Student: The target is a DUF7344 domain-containing protein from Haloprofundus, possibly just one domain of it: MIDRLYSVLANEDRRAVLDYFDGTPGETASLEDLADYLVDRRDGEDARSHERTLVRLHHVDLPKLAAAGIIDYDARTHTISYRGHPRVEKIEEL

The starting design is an 88-residue minibinder: SMAKDIYDLIKFLETDPLDDDDVVTAVKNTIPVTREFAREEKRGRRERRLIRKLLRKLARAVAEEGFDLRRIIRLLKRILELVIRIEQ

Computed backbone of the complex, before any changes:
């Protein structure tokens, strides 16, 4: 469990997803909202970057965050709900 | 659509630099979604049976240590063809 949390949060984009929710349990977002946020953080200007971000979030990053218990991801509706995790907040304080 | 989801996954696997853990994650999370698609559909009885069989093969293939990415992609392409036939 702890090893999974560190591995999941080693990736900059997965940390950015946590920044989006700002530690607010129960907050929801769409896949499109998260992709827009991540692209804006990188000052992305390439349409391929946005589409690649959507696909990676959907198939890799959101599933990894969900497996770690940080979010709930409904892959059919592309809806994310933030659960929060006490150890996640400690890692982000570093 | 289910067809778009699988098509995007195939392109992602073919074009992006992924480590093995990312590939396993992506494939393992696609399997239950595709299985549920095959359960909910009323048309394409033979296609749905083949999809379920191919999903079992895909699950075994990705679970092997040192899995063969080319085989994973071929299985996904077979599944995509069947899903397209159902959704048409």
């Amino acid at each position: 469990m702890i090893d999974r949390l560190y591995s999941v949060l080693a990736n900059e984009d997965r940390r950015a997803v946590l920044d989006y929710f700002d530690g607010t349990p129960g907050e929801t977002a769409s896949l499109e909202d998260l992709a827009d946020y991540l692209v804006d953080r990188r000052d992305g200007e390439d349409a391929r970057s946005h589409e690649r971000t959507l696909v990676r979030l959907h198939h890799v990053d959101l599933p990894k965050l969900a497996a770690a218990g940080i979010i709930d991801y409904d892959a059919r509706t592309h809806t994310i709900s933030y659960r929060g995790h006490p150890r996640v907040e400690k890692i982000e304080e570093l | 659509s289910m067809a778009k989801d699988i098509y995007d996954l195939i392109k992602f696997l073919e074009t992006d630099p992924l480590d093995d853990d990312d590939v396993v994650t992506a494939v393992k999370n696609t399997i239950p979604v595709t299985r549920e698609f095959a359960r909910e559909e009323k048309r394409g009885r033979r296609e749905r049976r083949l999809i379920r069989k191919l999903l079992r093969k895909l699950a075994r293939a990705v679970a092997e240590e040192g899995f063969d990415l080319r085989r994973i992609i071929r299985l996904l392409k077979r599944i995509l063809e069947l899903v397209i036939r159902i959704e048409q």

Where do they meet?

Tutor: The site is largely helical, running from target E51 to K64, with A75 and R76 in a loop. On the binder's first helix, D5 hydrogen-bonds to target H58, L9 rests on H59, and F12 covers V55, R56 and V60. On its second, D21 and D22 form salt bridges with target K64, and D22 also with R56, while T25, A26 and N29 lie along the stretch from H59 to K64. All structures and binding effects here come from computer models, not measurements.

Student: Suppose someone swaps T30D into the binder. Is that an upgrade?

Tutor: No, a predicted downgrade. T30, on the second helix, only grazes target H59, and with aspartate the model finds no reliable binding arrangement. A charge may be unwelcome there, though so faint a contact explains little. The start remains the baseline, the best design so far.

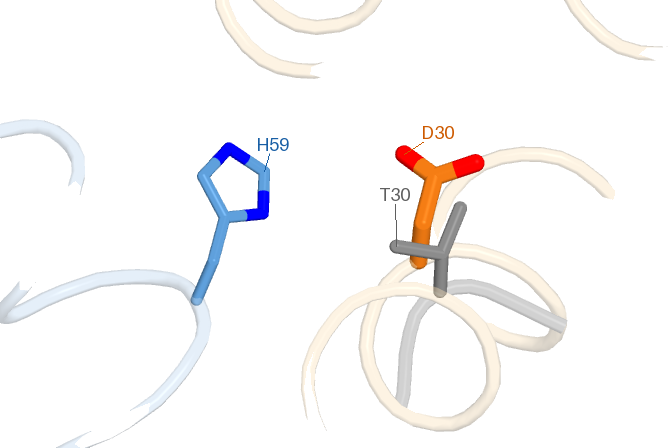
T30D near target H59, with the old side chain gray, the new one orange and target residues blue. Throughout, dashed lines are the polar contacts of just the one model drawn; the text follows the consensus of the predictions, so the two can differ.

Student: Is the effect of D16E/V33Y on affinity positive, negative, or null?

Tutor: Positive, as modelled, and both mutations enter the baseline. In a binder loop, D16 hardly reaches target R52, while the longer glutamate forms a salt bridge with it. On the second helix, V33 only brushes target A75, while tyrosine's ring lies against A75 and R76. This candidate cannot divide the credit between them.

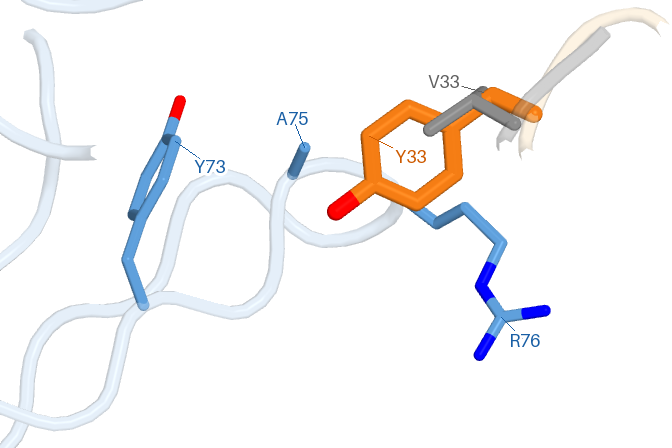
V33Y with target Y73, A75 and R76.

Student: Should K28E/Y33V be avoided?

Tutor: Not necessarily; it's predicted to be about neutral, so the baseline stays. Binder position 28 has no lasting target contact either way. Valine gives up most of the contact with target A75 and R76, while binder K4 gains a salt bridge to target E51. Either the tyrosine adds little or the changes offset each other.

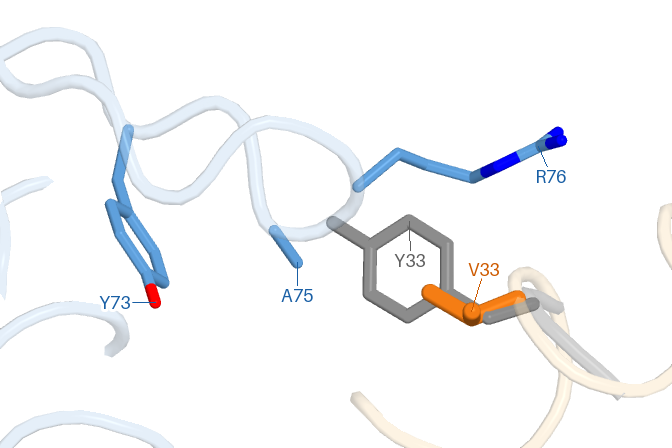
Y33V with target Y73, A75 and R76.

Student: Would F12M be an upgrade for binding?

Tutor: Yes, a computed upgrade, and it joins the baseline. Methionine keeps phenylalanine's contacts with target V55, R56 and V60 and adds H59. Binder D5 also gains a backbone hydrogen bond with H59. A flexible hydrophobic chain probably follows this surface better than a rigid ring.

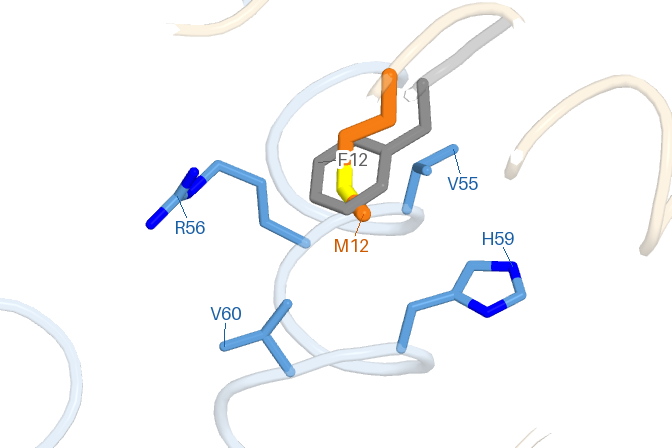
F12M with target V55, R56, H59 and V60.

Student: Is N29R positive, negative, or null?

Tutor: Negative in the prediction, so it is dropped. Binder N29 rests against target P63. Arginine keeps that contact, lies against target H58, and hydrogen-bonds to its side chain and backbone. The added contacts don't explain the loss; confining a long, charged side chain may cost more than they return.

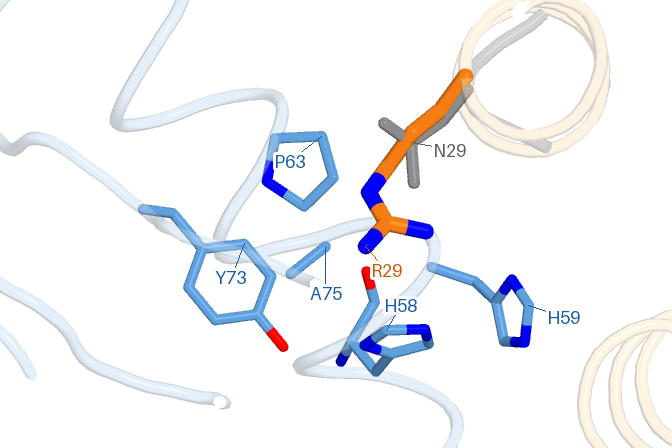
N29R with target H58, H59, P63, Y73 and A75.

Student: Should E16K be avoided?

Tutor: Yes, expected binding drops, and E16 stays. The salt bridge to target R52 disappears, and lysine finds no stable partner. That fits a preference for negative charge facing this arginine.

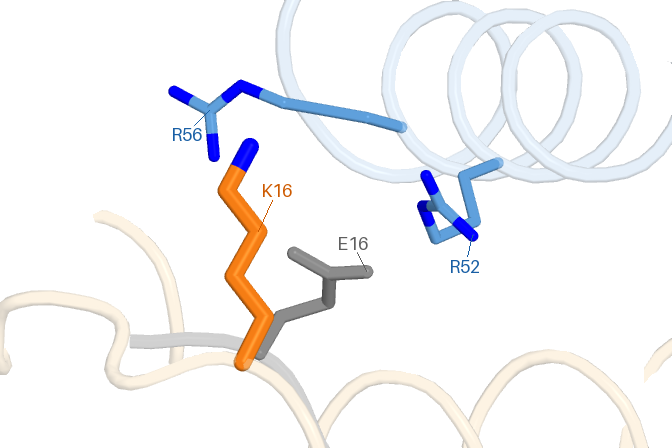
E16K with target R52 and R56.

Student: Suppose we try A63G. Is that an upgrade?

Tutor: No, more of a wash in the model, and the baseline keeps alanine. This position on the binder's third helix makes no persistent target contact with either residue. Glycine tends to destabilize helices, but no clear penalty appears here.

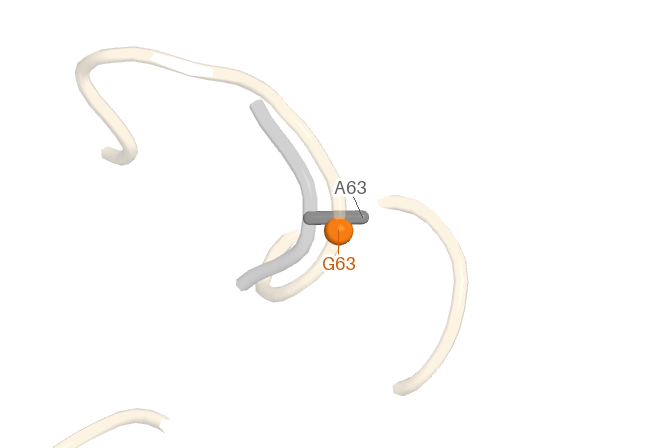
A63G, with no target residue close enough to be drawn.

Student: Which way does A26V move affinity, if at all?

Tutor: Sharply down, by prediction, so it is discarded. Binder A26 sits against target H59, and with valine no dependable complex emerges. Alanine's single methyl group probably fills the available room, leaving none for a branched side chain.

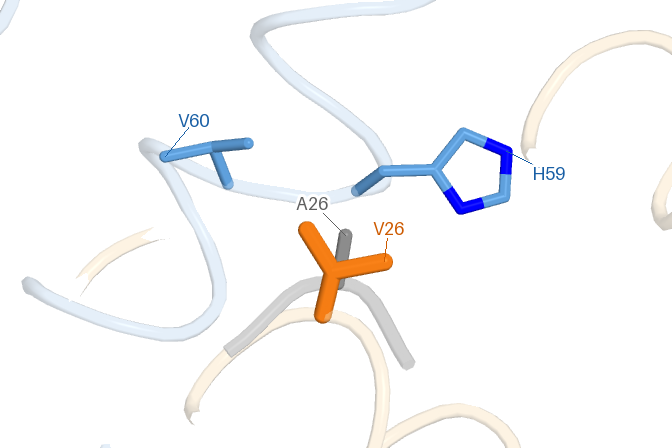
A26V with target H59 and V60.

Student: Should we steer clear of L9A/L18K?

Tutor: Yes, predicted binding falls steeply, and neither is kept. In the baseline, L9 rests on target H59 and the loop residue L18 skims target R56; this candidate has no trustworthy docked position. Alanine removes hydrophobic bulk and lysine brings positive charge near an arginine, so either could be responsible.

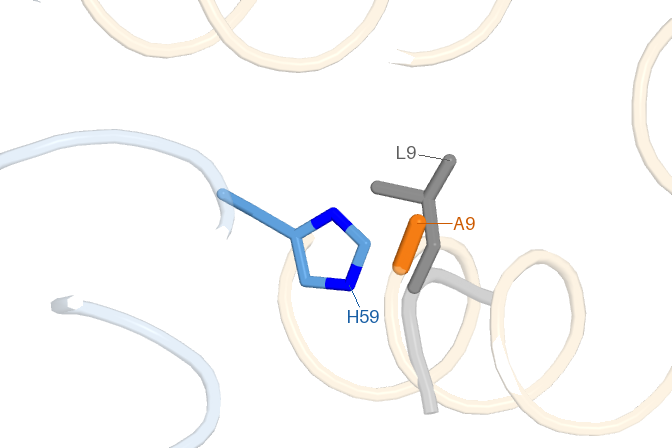
L9A with target H59.

Student: Would swapping in L9H/T25E be an upgrade?

Tutor: No, a large modelled downgrade, and the baseline holds. The model cannot place this candidate with confidence. Histidine puts a polar ring where L9 meets target H59, and glutamate replaces the compact T25 lying against target V60 and K64. Despite that lysine, a charge may fit poorly beside the valine, but the two effects cannot be separated.

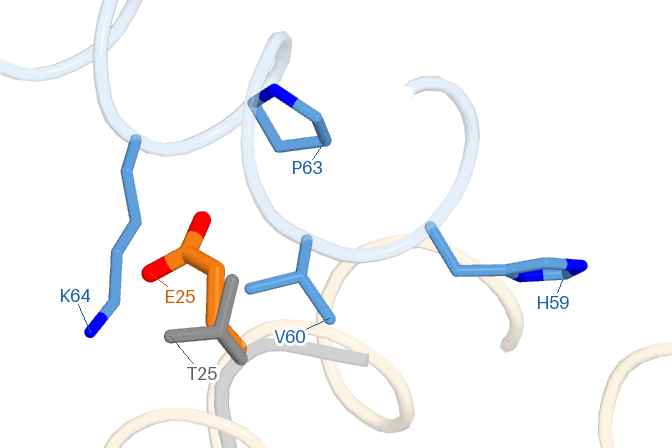
T25E with target H59, V60, P63 and K64.

Student: Is M12S/A26Y positive, negative, or null?

Tutor: Strongly negative, as computed, so both are left behind. Again there is no convincing complex. Serine is too short to replace methionine's reach across target V55, R56, H59 and V60, and tyrosine is far bulkier than the alanine facing H59. Crowding would agree with A26V, though either mutation might do the damage.

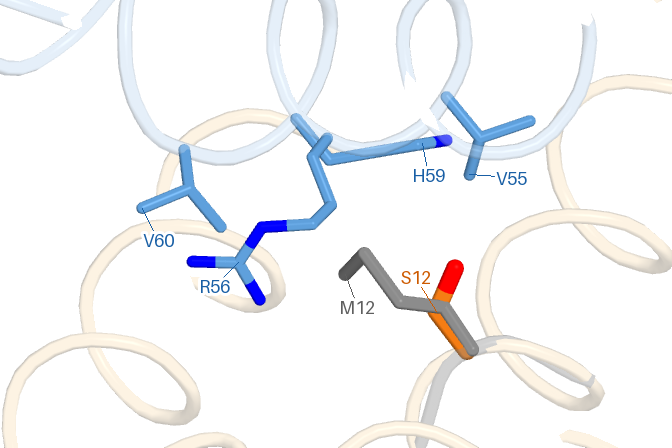
M12S, with the candidate laid onto the earlier design's pose, beside target V55, R56, H59 and V60.

Student: Should N29S be avoided?

Tutor: No, it boosts predicted binding and becomes part of the baseline. Serine keeps asparagine's contact with target P63 and adds a hydrogen bond to the backbone of target H59. Binder Y33 also gains one to target H58. A small polar residue plausibly lets the second helix settle more snugly, which would fit arginine's result too.

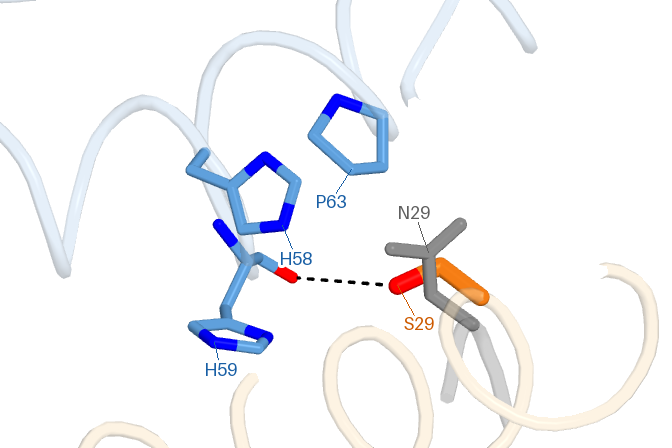
N29S with target H58, H59 and P63.

Student: Suppose E16D goes in now. Is that an upgrade?

Tutor: No, the prediction is about level, so E16 is retained. Aspartate also bridges to target R52 here, although it hardly reached in the starting design. In this setting, charge seems to matter more than length.

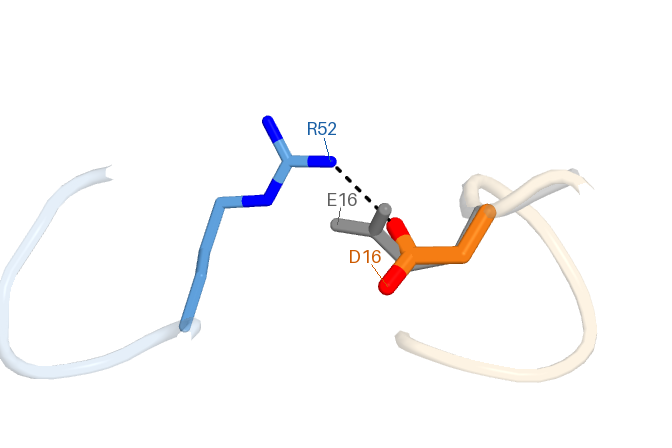
E16D with target R52.

Student: What is the effect of D5L on affinity?

Tutor: A large negative one in the model, so D5 stays. Leucine touches target H59, but the hydrogen bond to H58 and the backbone one with H59 are gone, as is binder Y33's bond to H58. Hydrophobic contact apparently cannot replace this polar network.

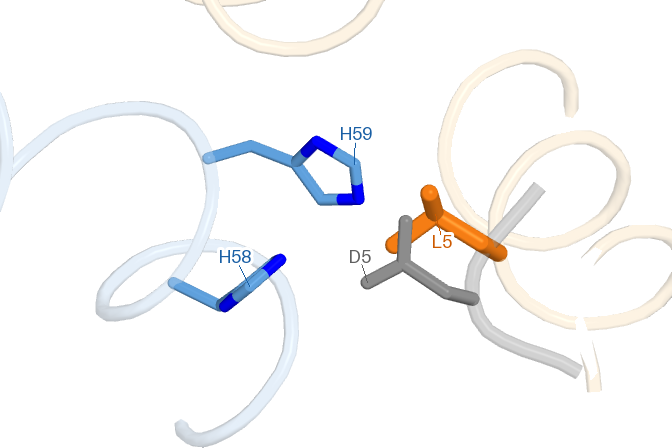
D5L with target H58 and H59.

Student: Is D8S/L9I something to avoid?

Tutor: Yes, expected binding drops a long way, and the baseline is unchanged. Serine removes a negative charge near target E51 while still touching V55, and isoleucine still meets H59. Binder T25 and S29 even gain contacts, with target P63 and H59 respectively. However, D5 loses both its hydrogen bonds, and K4 loses the salt bridge to E51 that it makes in this baseline. The first helix may have shifted, through either mutation.

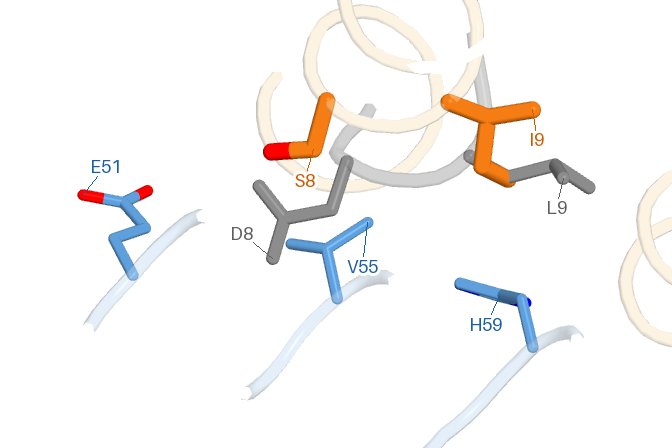
D8S/L9I with target E51, V55 and H59.

Student: Would E16D/S29R be an upgrade?

Tutor: No, a major predicted downgrade, and it is not kept. D16 now only grazes target R52. Arginine again bonds to target H58, but serine's bond to the H59 backbone goes, along with D5's backbone bond with H59 and Y33's bond to H58. Since E16D alone is neutral and N29R is unfavorable, arginine is the likelier cause.

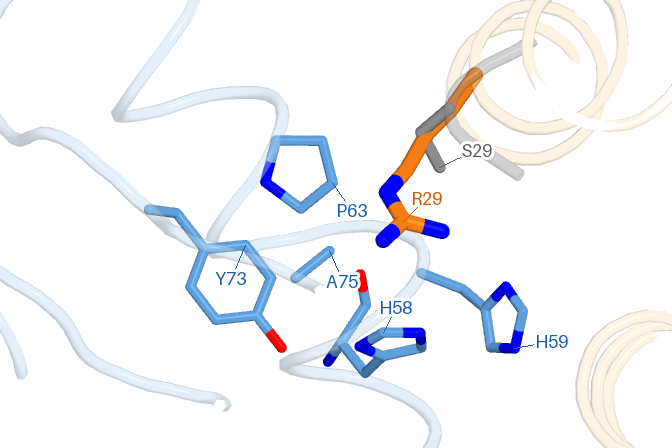
S29R with target H58, H59, P63, Y73 and A75.

Student: Which design comes out best overall?

Tutor: The one carrying F12M/D16E/N29S/V33Y. It has a confidently modelled interface and is predicted to bind far better than the start: SMAKDIYDLIKMLETEPLDDDDVVTAVKSTIPYTREFAREEKRGRRERRLIRKLLRKLARAVAEEGFDLRRIIRLLKRILELVIRIEQ

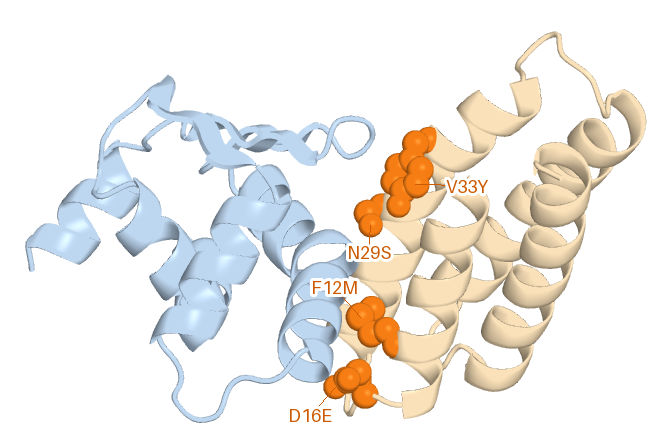
The whole final complex, with the target pale blue, the binder pale orange and side chains that differ from the start as orange spheres.

Student: So what does this target want from a binder?

Tutor: The predictions favor a close fit around target H58 and H59. On the binder, that means a hydrogen-bonding aspartate at 5, a flexible hydrophobic methionine at 12, a tiny alanine at 26 and a small polar serine at 29. L9 and T25 look worth keeping, though they are only changed in pairs, and Y33 adds contacts whose separate value is uncertain.

Around that center, the models favor acids facing the target's positive charges: glutamate or aspartate at 16 for R52, plus the untested D21 and D22 for K64 and R56. They argue against lysine at 16, extra bulk at 26, arginine at 29, aspartate at 30, and trading D5's hydrogen bonds for hydrophobic contact.